The target is a CENP-V/GFA domain-containing protein from the leotiomyceta fungi, possibly just one domain of it: MEGECLCKAVAVKVNDDNLFGEQRRGHLCHCNNCRKVAGGIFGTNLTIEEEKVEFPKGKDNIKVYSDPDTLSGTPVKRYFCQTCGVPIMSITPIFKGKIILKLGLYPKVPVPEWESFAERRQRWETPFEGTIQYKTKSFGEKLPGSPEKAEKVQFQQ

The starting binder is a nanobody, numbered straight along its chain rather than by an antibody scheme: EVQLVESGGGLVQPGGSLRLSCAASGVTSSNYGMGWFRQAPGKGREFVATHTRYNGKVRTNYADSVKGRFTISRDNAGNSVYLQMNSLRAEDTAVYYCLFFDFDSTSLFSEGFYWGQGTQVTVSS

Computed backbone of the complex, before any changes:
Amino acid sequence: MEGECLCKAVAVKVNDDNLFGEQRRGHLCHCNNCRKVAGGIFGTNLTIEEEKVEFPKGKDNIKVYSDPDTLSGTPVKRYFCQTCGVPIMSITPIFKGKIILKLGLYPKVPVPEWESFAERRQRWETPFEGTIQYKTKSFGEKLPGSPEKAEKVQFQQ
Amino acid sequence: EVQLVESGGGLVQPGGSLRLSCAASGVTSSNYGMGWFRQAPGKGREFVATHTRYNGKVRTNYADSVKGRFTISRDNAGNSVYLQMNSLRAEDTAVYYCLFFDFDSTSLFSEGFYWGQGTQVTVSS
């Protein structure tokens, strides 16, 4: 799976054969910081092993914002293209050896498996069908009516 | 590189207290944080407390499970952080890891995060 930032200075390659299969790893986050980073109503994320990610182009064009003020109480490093400002990825100590890719770079996006901070969803939104609904932190307390596991989906080519 | 030395773990009865220490060496950044994470047997590593300094602003954060019982503090003259743990419970039993994170690091991936080797805390009657 390959994506690029808006100005095309940065390209990212993800080497995983299961992203469009049963173990998709995609997830959404409704926390305020993820919305600000995305410039939208939720963040779109892929948490994946750092060794599966390559930068075919523009690695030196990536700049970091070190965010000390998160709802989890832990710091987050937020990486973006210094030319066009598009978010590329985030890193947090909680996810040792993994990075959180921002899915807006990619033409095809894995169907999300869960939503975090789902209690903060805008009142006019509905949950995505078949996603696990976490009240706050991923893998924590679920909202009432959340599925126990993510539903299988048909991929559209 | 930053190196961390943890100390102060041990065996304590429920309701007891312990004080953990972590000394950092090789620090070159003026914007950094230090903190404590813990890992109980069969569980993932979880956040306990952080003390951060960023652009002159100091902030502390605690996990809800330890608020009011644990206090994080820092040595004014050095790069050491302390965790005062009071009213200890059986569920506080874990290996406690010191974390150092460098807010000025521009490196990709896991660079700028440094972990200690851990110190065991056991709360048992």

The site spans target strands carrying Val64, Ser66, Lys77, Tyr79, Met89 and Ile91, a loop running from Pro68 to Pro75, another around Pro93, and Lys59 on a helix. The nanobody covers it mostly with CDR3, helped by CDR2 and the framework. All structures and binding changes here are computed by a model rather than measured.

The first mutant combines Phe103Leu and Thr106Ser in CDR3. Phe103 lies against the target's Ser66, Pro68 and Pro75 and makes a backbone hydrogen bond to Ser66, while Thr106 rests on the target's Val64. In silico, the pair looks like a wash, so the starting design stays. Leu103 holds on to Ser66 but loses the prolines, and Ser106 only grazes Val64 and Tyr79. A new hydrogen bond from binder Ser110 to target Glu50 may offset those losses.

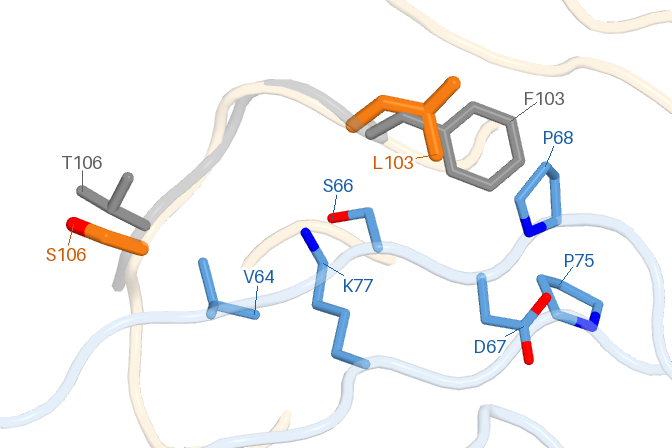
Phe103Leu and Thr106Ser near target Val64, Ser66, Pro68 and Pro75, with old side chains in gray, new ones in orange and target residues in blue. Each close-up shows one of several predicted models, with close polar atoms joined by dashes; only those that persist from model to model count as bonds in the text.

Next come Thr50His in CDR2 and Leu108Ile in CDR3. Thr50 hydrogen-bonds to the backbone of target Gly73, and Leu108 sits among the target's Lys59, Tyr79 and Met89. This mutant is predicted to bind more readily and becomes the best design so far. His50 keeps the hydrogen bond and also leans on Gly73, while Ile108 adds the target's Phe55 and Ile62 to its neighbors. The branched isoleucine may suit this greasy pocket, but either replacement could be responsible.

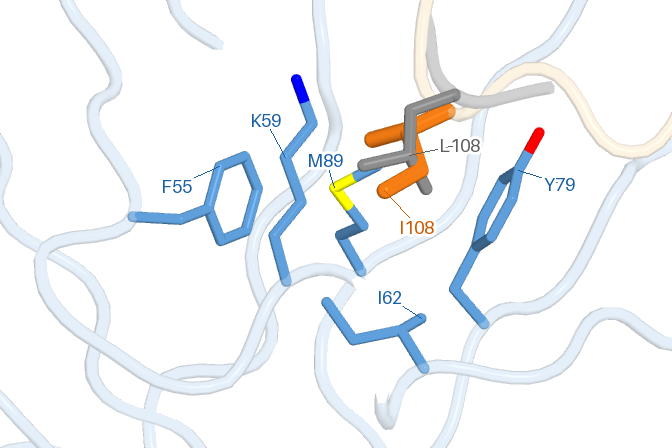
Leu108Ile among target Phe55, Lys59, Ile62, Tyr79 and Met89.

Phe101Leu and Phe113Met together replace two CDR3 rings. Phe101 touches the target's Pro75 and Lys77, and Phe113 covers its Lys77, Ile91, Thr92 and Pro93. Relative to the best design so far, the mutant is expected to bind far worse. The model cannot place it on the target with confidence, so there are no new contacts to read. Both new side chains are hydrophobic, which suggests that ring shape and size matter at one or both positions.

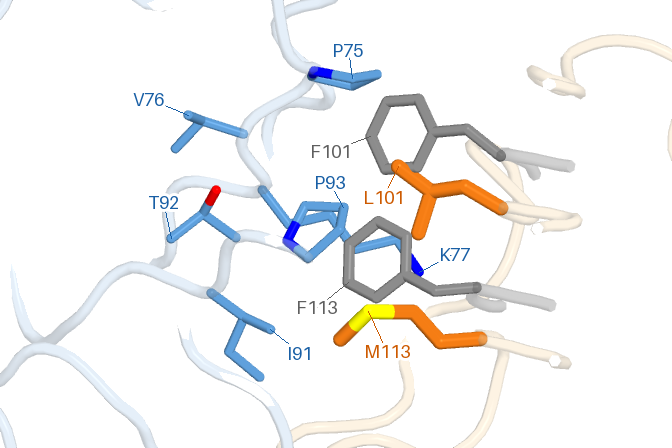
Phe101Leu and Phe113Met beside target Pro75, Lys77, Ile91 and Pro93.

The same rings, which share the target's Lys77 as a neighbor, now undergo Phe101Tyr and Phe113Ala. The computed result is a large downgrade, again without a reliable pose. Alanine would leave the surface around Ile91 and Pro93 largely uncovered, a plausible cause, although the added hydroxyl at 101 could also interfere.

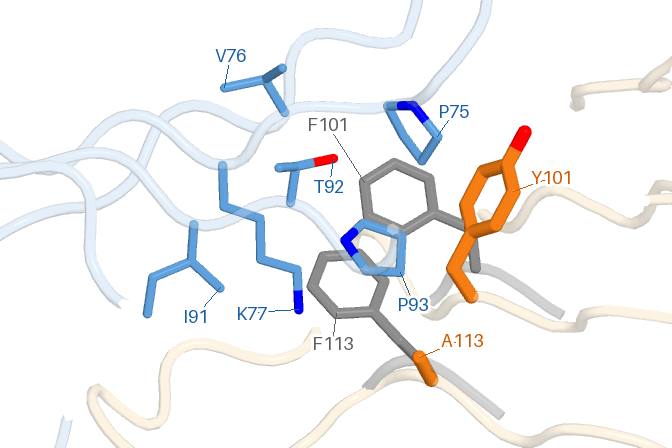
Phe101Tyr and Phe113Ala beside target Pro75, Lys77, Ile91 and Pro93.

Phe103Lys puts a charge in place of the ring that, in the best design so far, touches the target's Ser66 and Pro68. The modelled association is weaker. Lys103 still reaches both residues and hydrogen-bonds to the Ser66 backbone, but binder Thr106 leaves Val64 and binder Ser110 loses its bond to Glu50. A flexible, charged chain is perhaps a poor partner for this uncharged spot.

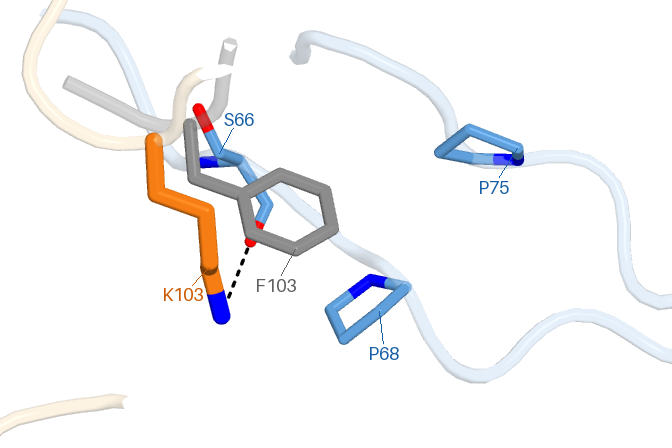
Phe103Lys near target Ser66, Pro68 and Pro75.

Arg59Leu in CDR2 is paired with Phe101Leu. Binder Arg59 forms a salt bridge with target Asp69, and Phe101 lies against Pro75 and Lys77. Against the best design so far, predicted binding falls sharply, and no trustworthy pose emerges. Leucine cannot make the salt bridge, which may contribute. Phe101Leu has now appeared twice with this outcome, casting suspicion on it, though never on its own.

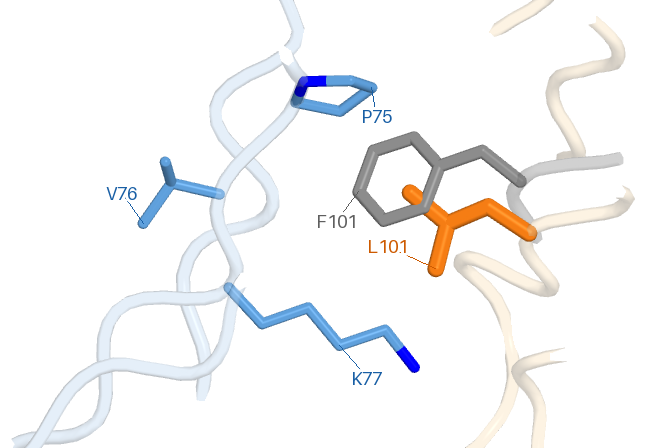
Phe101Leu beside target Pro75, Val76 and Lys77.

Glu111Pro changes a CDR3 residue that only brushes the target's Lys77. It looks like an upgrade in silico and is carried forward. Pro111 nestles against target Ile91, and its backbone hydrogen-bonds to Lys77. Nearby, binder Phe113 gains Pro75 and framework Trp115 bonds to the Pro93 backbone, although binder Ser105 loses a bond to Lys77. Proline probably stiffens the loop in a useful shape while offering Ile91 a nonpolar neighbor.

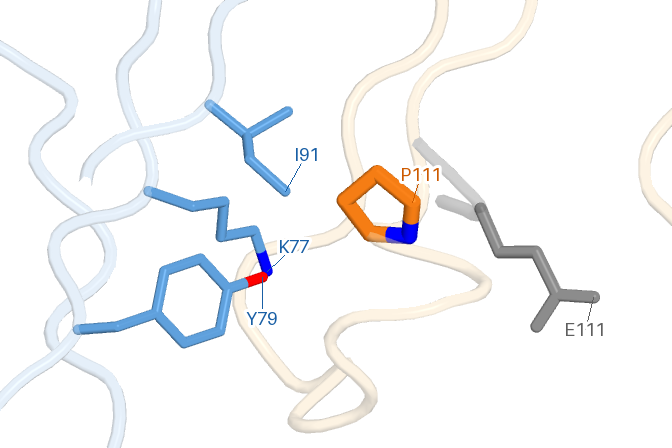
Glu111Pro near target Lys77, Tyr79 and Ile91.

Phe113Leu is tested alone, on a ring that now spans the target's Pro75, Lys77, Ile91, Thr92 and Pro93. The mutant is predicted to associate far less readily. Leu113 reaches only Pro93, and Trp115 loses its hydrogen bond. With a single replacement, the effect can be pinned on this position: the broad, flat ring seems to bridge the target's strands and loops in a way that smaller or more slender side chains cannot.

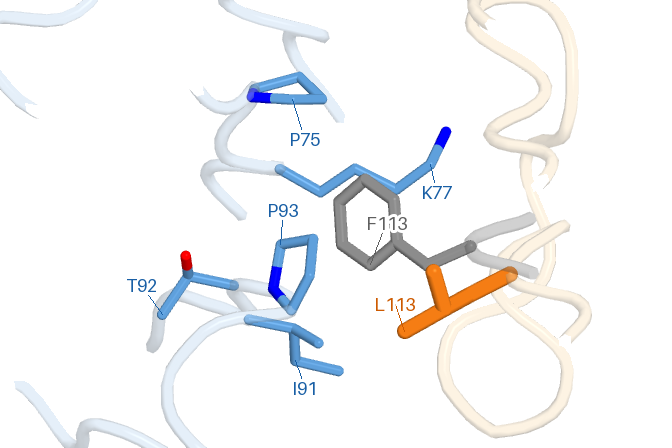
Phe113Leu facing target Pro75, Lys77, Ile91, Thr92 and Pro93.

Leu99Gln and Ser107Thr follow, both in CDR3. Leu99 touches the target's Pro75 and Pro93, and the Ser107 backbone hydrogen-bonds to target Tyr79. Compared with the best design so far, the pair probably binds worse in the model. Thr107 preserves the backbone bond, whereas Gln99 keeps only Pro93, and Phe113 and Trp115 each lose a little of their hold. A polar amide between prolines is the likelier culprit, though the two replacements are not separated.

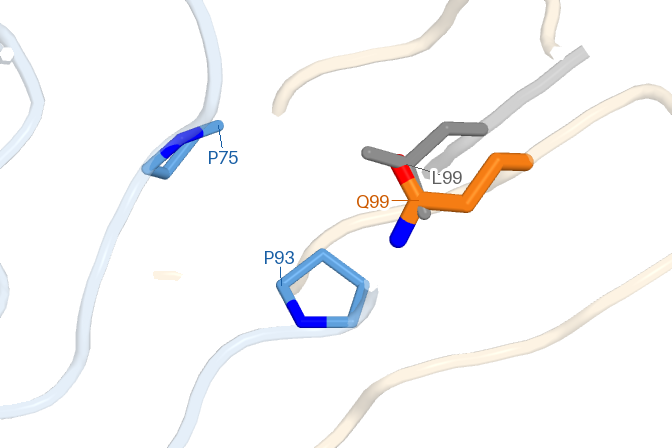
Leu99Gln near target Pro75 and Pro93.

His50Thr restores the original CDR2 residue, and Phe103Tyr adds a hydroxyl in CDR3. Beforehand, His50 bonds to the target's Gly73 backbone, and Phe103 touches Ser66 and Pro68. The calculation shows a large upgrade, making this the best design so far. Tyr103 keeps the backbone bond to Ser66, lies against Pro68 and Pro75, and hydrogen-bonds to the Gly73 backbone. Thr50 and framework Asn61 now bond to the backbone of target Ser72, and binder Tyr54 meets Pro68. Tyrosine appears to take over Gly73 while threonine engages its neighbor, so the credit belongs to the pair.

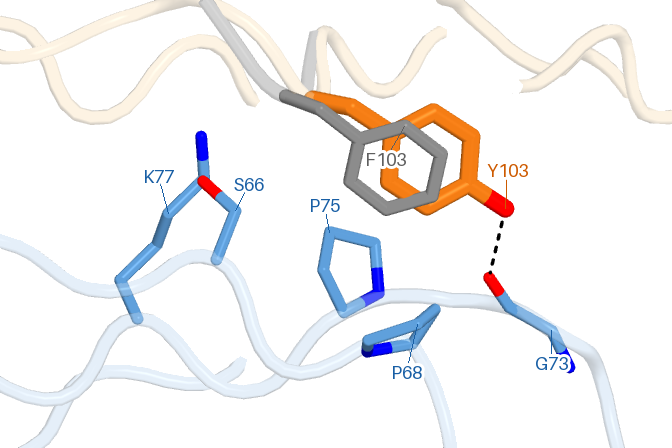
Phe103Tyr among target Ser66, Pro68, Gly73 and Pro75.

Ile108Val trims the side chain sitting among the target's Phe55, Lys59, Ile62, Tyr79 and Met89. Predicted association is about the same, and isoleucine stays. Val108 retains only Ile62 and Tyr79, so filling the whole pocket seems less important than its long contact list suggests.

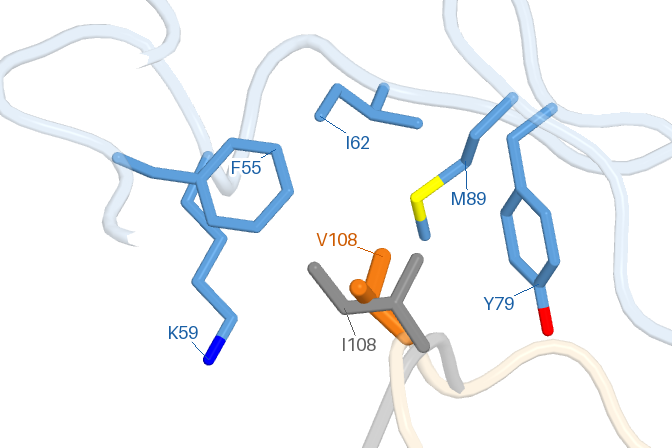
Ile108Val among target Phe55, Lys59, Ile62, Tyr79 and Met89.

Asn55Arg alters a CDR2 residue with no lasting contact to the target. It is expected to bind much like the best design so far and is not kept. Arg55 finds no steady partner either, and presumably leaves its charge in solvent.

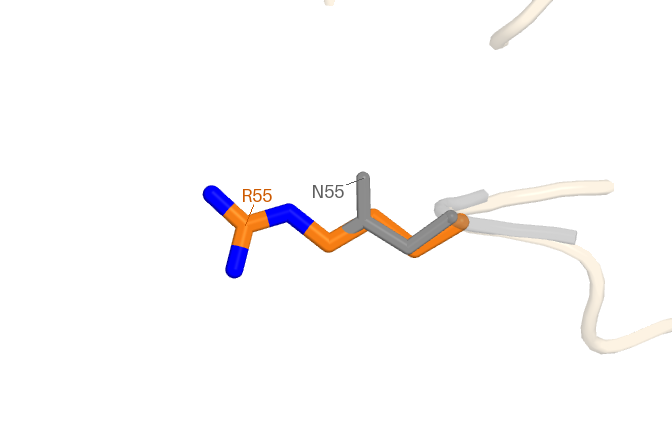
Asn55Arg, with no target residue close enough to be drawn.

Ser110Asn changes a CDR3 position that by now has no stable partner on the target. In silico it makes little difference, and serine remains. Asn110 also stays clear of the target, so one small polar residue apparently serves as well as another.

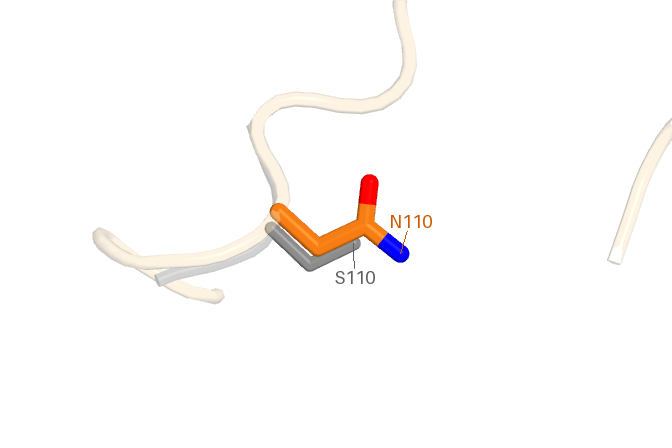
Ser110Asn, with no target residue near enough to show.

Tyr54Phe and Tyr103Leu replace two tyrosines that touch target Pro68, with Tyr103 also engaging Ser66, Gly73 and Pro75. The mutant is modelled as associating less readily. Phe54 drifts out of contact, Leu103 loses Pro68 and the Gly73 bond, and Asn61 lets go of Ser72. Leucine at 103 was tolerated in an earlier pairing, but here it displaces a hydroxyl-bearing ring, so there is probably more to lose. Position 54 may share the blame.

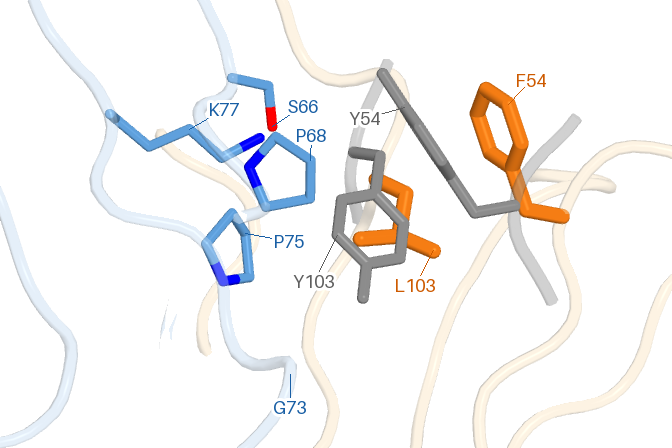
Tyr54Phe and Tyr103Leu near target Ser66, Pro68, Gly73 and Pro75.

Phe109Tyr comes with Phe113Thr. Phe109 rests on the target's Lys59, and Phe113 stretches from Pro75 to Pro93. Relative to the best design so far, predicted binding is worse. Tyr109 adds a hydrogen bond to Lys59, but Thr113 scarcely reaches Pro93, and losing that ring likely outweighs the gain. The contacts do not explain why this drop is milder than for Phe113Leu, which was tested in a different background.

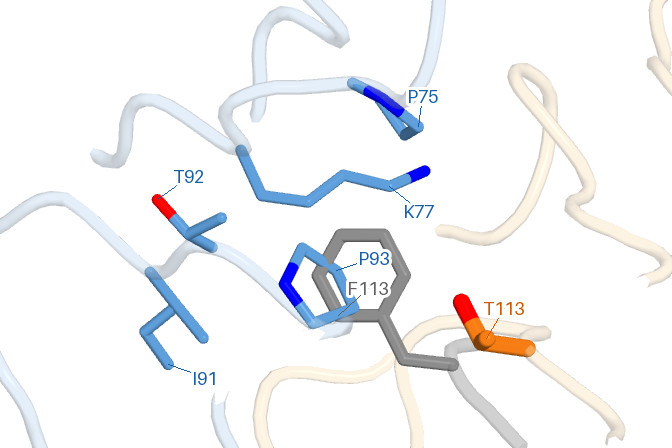
Phe113Thr facing target Pro75, Lys77, Ile91, Thr92 and Pro93.

The best design overall carries Phe103Tyr, Leu108Ile and Glu111Pro, with position 50 back at threonine. It is predicted to bind far better than the start, with a confidently modelled interface: EVQLVESGGGLVQPGGSLRLSCAASGVTSSNYGMGWFRQAPGKGREFVATHTRYNGKVRTNYADSVKGRFTISRDNAGNSVYLQMNSLRAEDTAVYYCLFFDYDSTSIFSPGFYWGQGTQVTVSS

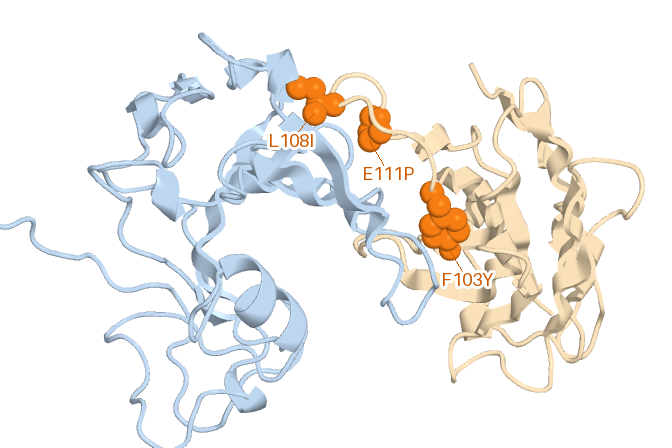
The whole final complex, with the target in pale blue, the binder in pale orange and side chains that differ from the start as orange spheres.

For this target, the predictions favor a CDR3 that lays rings over the exposed prolines and makes backbone hydrogen bonds to Ser66, Lys77 and Tyr79. The clearest preference is for phenylalanine at binder position 113, covering the target from Pro75 to Ile91 and Pro93, with proline at 111 beside it. Phe101 and Leu99 also look worth keeping, although both were only changed alongside other residues. Tyrosine at 103, together with threonine at 50, suits the target's Pro68 to Pro75 loop, offering hydrogen bonds to its backbone. Position 108 does well with a branched hydrophobic residue, either isoleucine or valine, and positions 55 and 110 appear tolerant. The predictions argue against removing the rings at 101 and 113, placing lysine at 103, or giving up Tyr54 and Tyr103 together.